User: A phenylalanine stands out in the acidic tail of this target, an RNA-binding protein from an unclassified Bdellovibrio, or possibly one domain of it.

Target: MSEVKPHIVRRTKTIDEVPKSFQGNLPKEQVVEDLKNRIEGLLKMIVEDSNDVGISVVQGERTTVFAVSCQRHNIARILGRKGKTIDAIRTLVTSVTGRYGFRAVVEVPYFEEVKISE

Starting minibinder: SVVLRFPIRTAADIDAAIRSVRATRRRGTRVSRLDVVIRGRSEAEARRRGLDVNRRLVRGLRRRLGIRVTSAQLAVRVSDPDGSYALLQLTNQ

Predicted starting complex, target first:
């Protein structure tokens, strides 16, 4: 449900409304979900076991993190030679999130084995 | 088979994750891994909370669903400037 806002004061308008992203009315959460799905789709095309790969979203106050989750053997494919594949994805993400006015990063975490406790 | 992904903030989220695994299995789909995100105010807190969630999920999956986790993997990251998080992967192979 959309919020009621007094647009009357701002039609010509204050700088804070004009400098907003071109998509100003689109909710950040929808953009994040759409971008998550698109990054996930690209990564699934890169690896051999597409079911292994996914994106976990971490919402910070200032930074949205797209954290890649996969088994260890898919990490090298996702990084690419000299990290070029993941760097290309990071560049695209920065371009998209800049257009929509928020900061995001893509992380490929280093996982360590931990005890399966009882 | 599928991988299920959950943010976990509270004990209720752990219970909901286990219920989701059960529902997925009742639909005939094997769940091969859980990927969980846990927030913390610091790296140490995120790690501590991540290990606690690991313990509770491993126990809950075994006791309630008969599922034996065979691998648990944890990554703890700092999200500059917003604090820290843990990513936990629990695998049934």
């Amino acid at each position: 449900m959309s919020e009621v806002k007094p647009h009357i004061v701002r039609r010509t308008k204050t700088i804070d409304e004009v400098p907003k992203s071109f998509q100003g009315n689109l909710p950040k959460e929808q953009v994040v979900e759409d971008l998550k799905n698109r990054i996930e789709g690209l990564l699934k095309m890169i690896v051999e076991d597409s079911n292994d790969v996914g994106i976990s979203v971490v919402q910070g106050e200032r930074t949205t993190v797209f954290a890649v989750s996969c088994q260890r053997h898919n990490i090298a494919r996702i990084l690419g030679r000299k990290g070029k594949t993941i760097d290309a994805i990071r560049t695209l993400v920065t371009s998209v999130t800049g257009r929509y006015g928020f900061r995001a990063v893509v992380e490929v975490p280093y996982f360590e084995e931990v005890k399966i406790s009882e | 088979s599928v991988v299920l992904r959950f943010p976990i903030r509270t004990a209720a989220d752990i219970d909901a994750a286990i219920r989701s695994v059960r529902a997925t299995r009742r639909r005939g789909t094997r769940v091969s891994r859980l990927d969980v995100v846990i927030r913390g105010r610091s790296e140490a807190e995120a790690r501590r909370r991540g290990l606690d969630v690991n313990r509770r999920l491993v126990r809950g999956l075994r006791r309630r669903l008969g599922i034996r986790v065979t691998s648990a993997q944890l990554a703890v990251r700092v999200s500059d400037p917003d604090g820290s998080y843990a990513l936990l992967q629990l695998t049934n192979q």

How do they meet?

Advisor: That phenylalanine, target F111, lies against the binder's third and fourth strands, while the binder's second helix follows the tail's end. All structures and outcomes here are computed predictions, not assay measurements.

User: What does N54K do in the binder's second helix?

Advisor: This variant is predicted to bind much more weakly. N54 hydrogen-bonds to the backbone of target K115, whereas the variant cannot be placed reliably. Positive charge beside that lysine may be unwelcome.

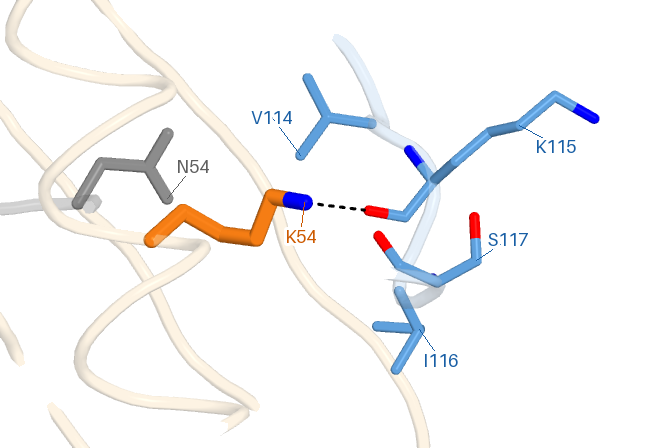
N54K near target V114 to S117, with the old side chain gray, the new orange and target residues blue. Dashes in these pictures mark polar contacts in a single prediction; the text counts only contacts that most of the models share.

User: And S79N, in the third strand?

Advisor: Predicted binding is improved. Serine only grazes target T63 and V65; the longer asparagine hydrogen-bonds to the T63 backbone and rests against V65. That reach apparently outweighs binder Y85 losing its bond to target E107. The change enters the parent sequence, the best design so far.

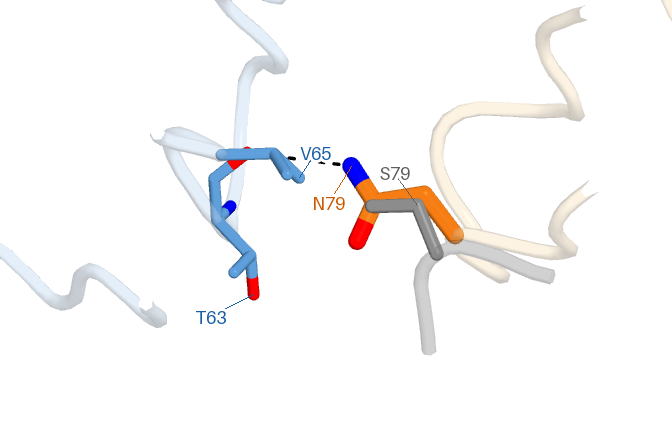
S79N beside target T63 and V65.

User: What about L87Y, in the fourth strand?

Advisor: Predicted binding is greatly reduced. Tyrosine keeps leucine's contacts with target A67, P109 and F111 and hydrogen-bonds to E107, but binder R39 and N79 lose their bonds to the target backbone. The larger ring may push the surfaces out of alignment.

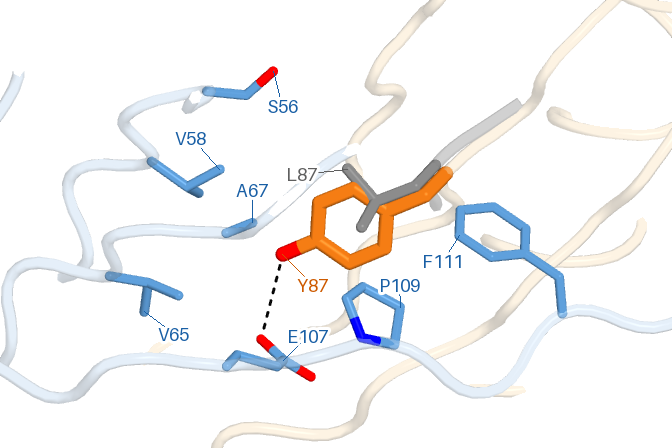
L87Y among target A67, E107, P109 and F111.

User: How does R77Q fare, in the third strand?

Advisor: It is predicted to bind more weakly. Arginine forms a salt bridge with target E107, which the shorter, neutral glutamine hardly reaches.

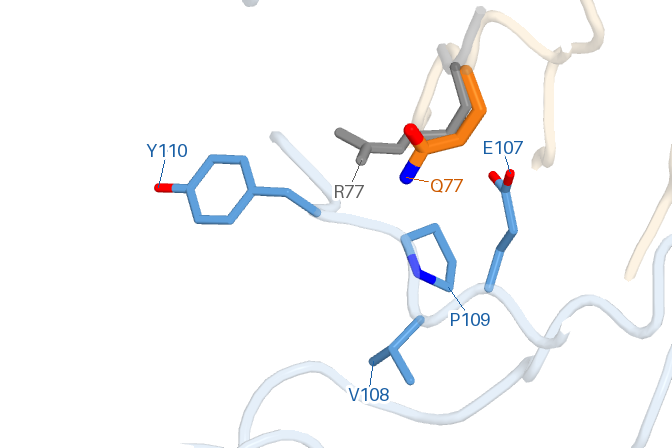
R77Q near target E107 to Y110, with the old binder superimposed on the new pose.

User: What if R33F, in the second strand, accompanies V69A, in a loop?

Advisor: The pair is predicted to bind much more weakly. Phenylalanine touches target D52 without arginine's salt bridge or backbone hydrogen bond, and alanine nearly loses valine's hydrophobic contact with target I116. Either loss could be responsible.

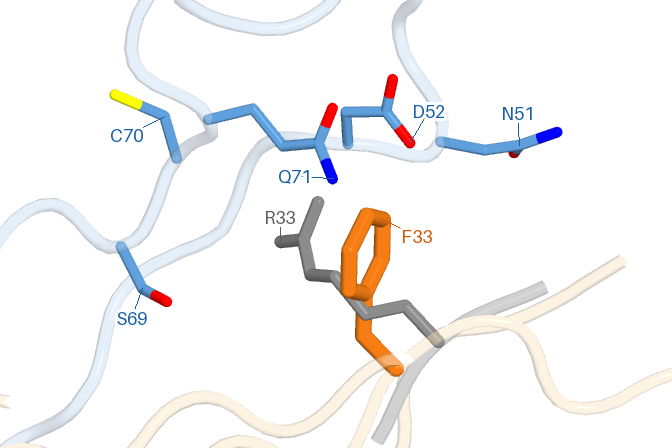
R33F near target N51, D52 and S69.

User: And T91N, in the fourth strand?

Advisor: This variant is predicted to bind more tightly. Threonine has no lasting target contact, while asparagine hydrogen-bonds to target Q71. Other bonds shift, but this amide pairing plausibly secures the interface's edge. The parent sequence takes it on.

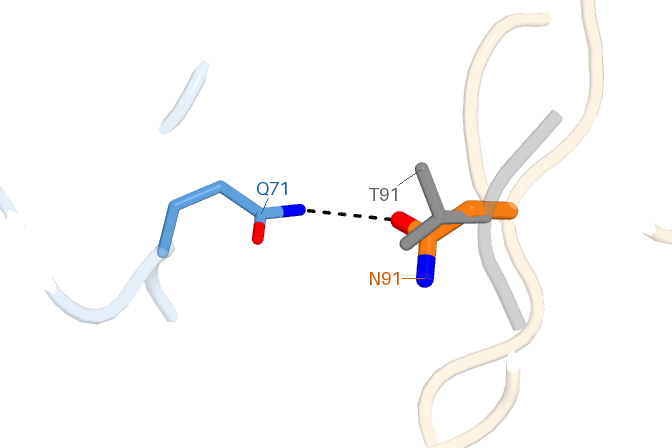
T91N beside target Q71.

User: What about R39M with Q73R, in the second and third strands?

Advisor: Together they reduce predicted binding. Methionine still touches target V58 but cannot make arginine's hydrogen bond to the Q59 backbone. At 73, a hydrogen bond to target E113 becomes a salt bridge. The lost backbone bond may matter more, though neither change is isolated.

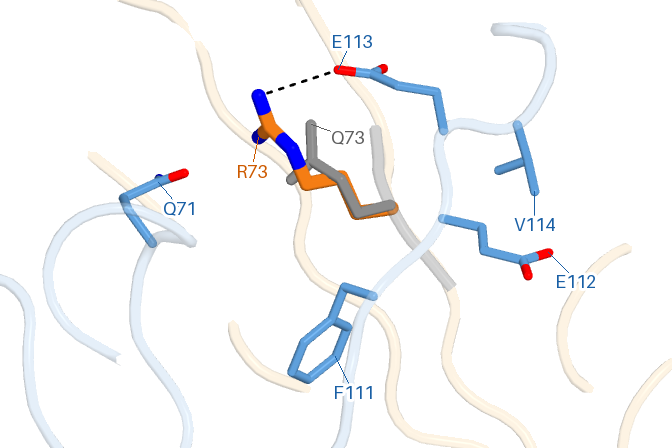
Q73R alongside target F111, E112 and E113.

User: What happens with R77L?

Advisor: Predicted binding is reduced. Leucine leans against target V65 and E107, but the salt bridge goes, as does binder R39's hold on target V58 and Q59. Hydrophobic contact seems a poor substitute for charge pairing here.

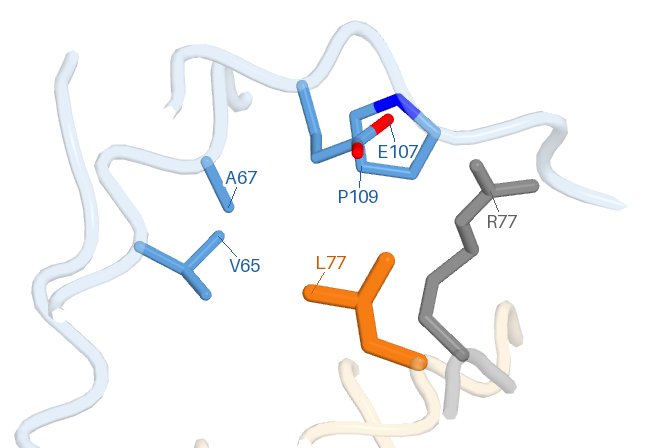
R77L near target V65, E107 and P109.

User: And A72H, in the third strand?

Advisor: Weaker binding is predicted. Histidine keeps alanine's backbone pairing with target V114 and adds side-chain contact. However, binder L51 loses V114 and N54 loses target K115, suggesting that the ring crowds the tail away from the helix.

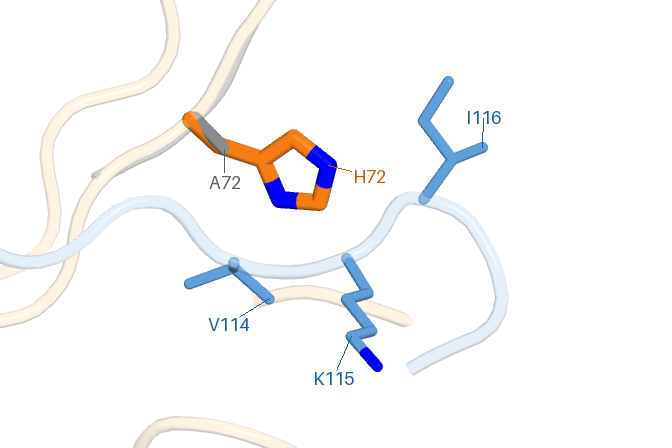
A72H beside target V114, K115 and I116.

User: How about Q73M with N79K, both in that strand?

Advisor: The combination is predicted to bind more weakly. Methionine stays against target F111 to E113 but lacks glutamine's hydrogen bond to E113. Lysine exchanges asparagine's bond to the target T63 backbone for a salt bridge with E107. The new charge pair apparently fails to compensate, though the two effects cannot be separated.

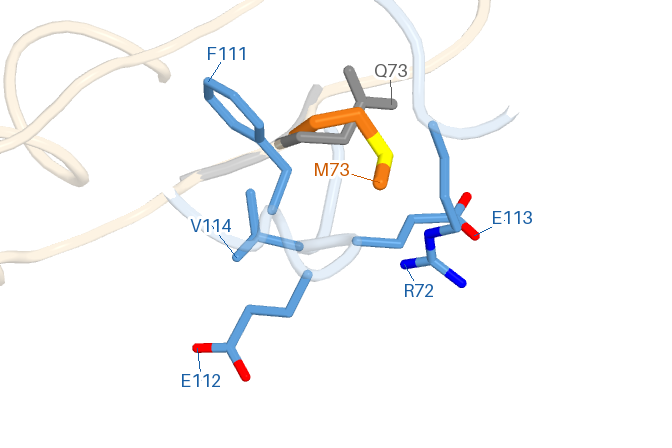
Q73M alongside target F111, E112 and E113.

User: And R55Y, in the second helix, with R77K?

Advisor: Predicted binding is sharply reduced. Tyrosine touches target E118, as arginine does. Lysine at 77 keeps contact with target P109 but, despite its charge, loses the E107 salt bridge. Arginine's reach may be needed, although the tyrosine could share the blame.

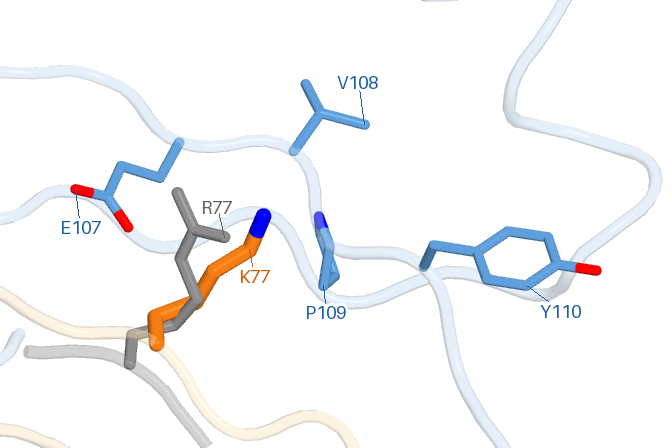
R77K near target E107 and P109.

User: What do L34V and Q89M do, in the second and fourth strands?

Advisor: They improve predicted binding. Neither residue at 34 contacts the target consistently. Methionine at 89 gives up glutamine's hydrogen bonds to target S69 and the C70 backbone, instead nestling against both while still touching F111. A nonpolar chain plausibly suits that aromatic neighbor, but L34V could contribute indirectly. Both join the parent sequence.

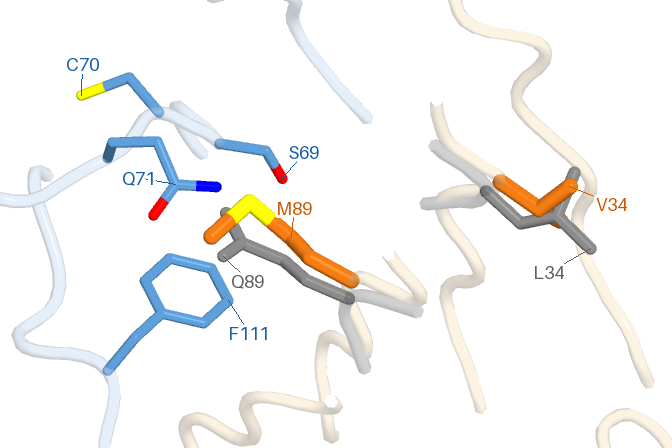
Q89M and L34V, with target S69, C70, Q71 and F111.

User: What about L74K, in the third strand?

Advisor: Much weaker binding is predicted. Leucine pairs its backbone with target E112 and lies against V114; with lysine, no dependable arrangement emerges. A charge probably fits badly at this hydrophobic contact.

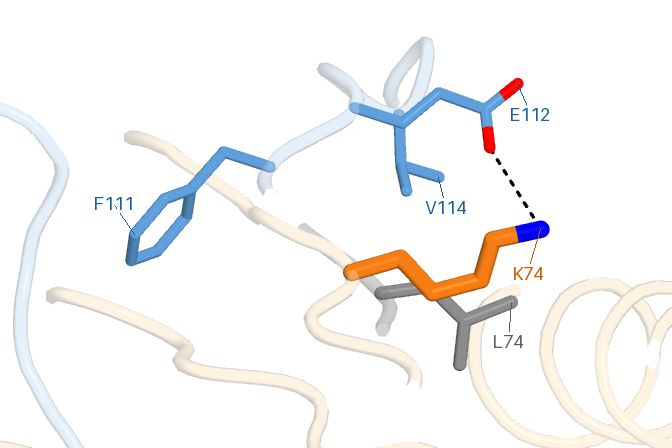
L74K near target F111, E112 and V114.

User: And N54Q?

Advisor: Predicted binding is essentially unchanged. Glutamine keeps the bond to the target K115 backbone and adds one to S117, while binder L51 loses target V114. Either neutral amide seems suitable, and the parent sequence retains asparagine.

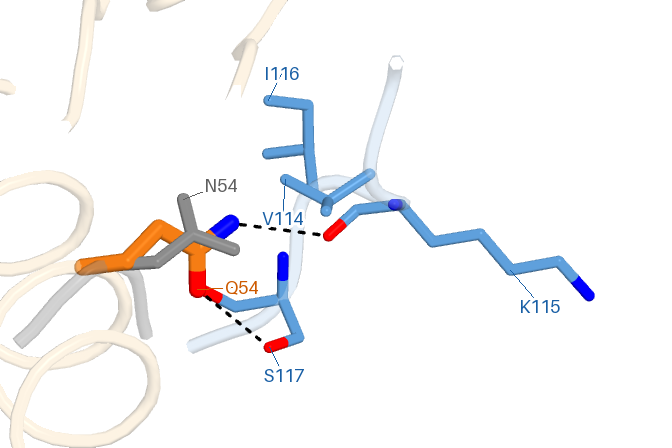
N54Q near target K115 and S117.

User: What does R55E do?

Advisor: It leaves predicted binding about the same. Arginine rests against target S117 and E118, whereas glutamate merely brushes S117. Those contacts appear dispensable, and the change is not kept.

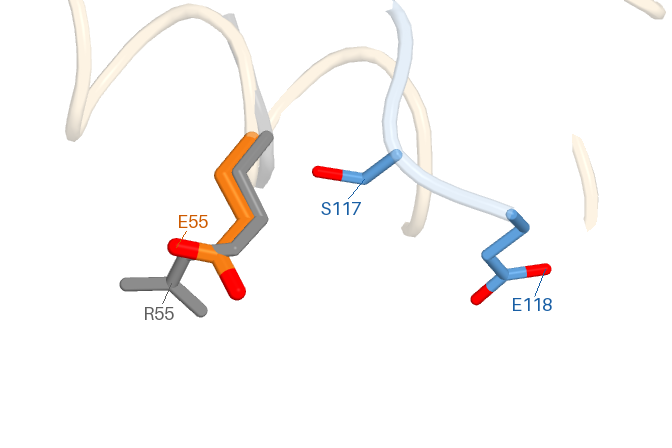
R55E beside target S117 and E118.

User: And A72S?

Advisor: There is little difference in predicted binding. Serine preserves the backbone pairing with target V114 and is presumably small enough to avoid crowding. Alanine stays.

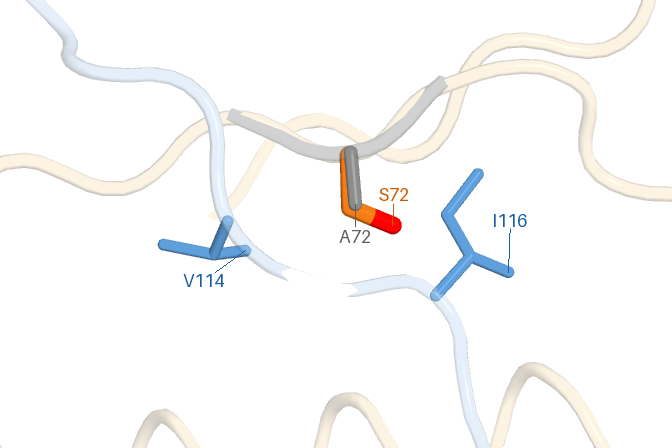
A72S near target V114 and I116.

User: Which design comes out best?

Advisor: The one carrying L34V, S79N, Q89M and T91N, predicted to bind much more tightly than the start, with a confidently modelled interface.

Final sequence: SVVLRFPIRTAADIDAAIRSVRATRRRGTRVSRVDVVIRGRSEAEARRRGLDVNRRLVRGLRRRLGIRVTSAQLAVRVNDPDGSYALLMLNNQ

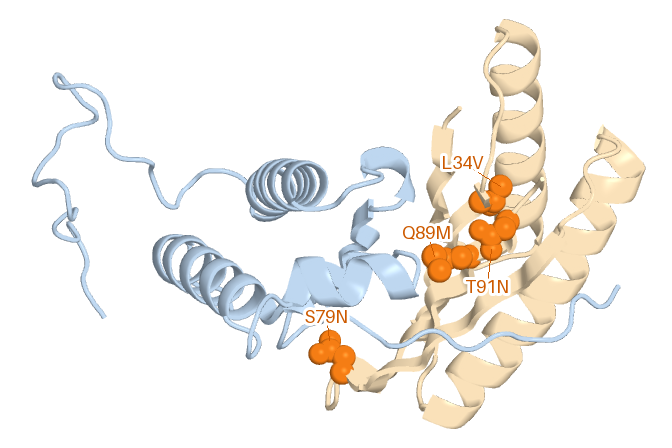
The final complex, with the target pale blue, the binder pale orange and changed side chains as orange spheres.

User: So what does this target want from a binder?

Advisor: The predictions favor a strand paired with the target's tail, with a small residue at binder position 72 and leucine at 74, both against target V114. Binder 54 suits a neutral amide facing the target K115 backbone. Around target F111, they favor leucine at binder 87 and probably methionine at 89. Arginine at binder 77 pairs with target E107, while asparagines at 79 and 91 reach target T63 and Q71. Binder R33, R39, V69 and Q73 seem worth keeping, though they change only in pairs.

The predictions disfavor lysine at binder 54 or 74, bulky rings at 72 or 87, and losing the salt bridge at 77. An added contact is a poor bargain when it dislodges existing bonds to the target backbone.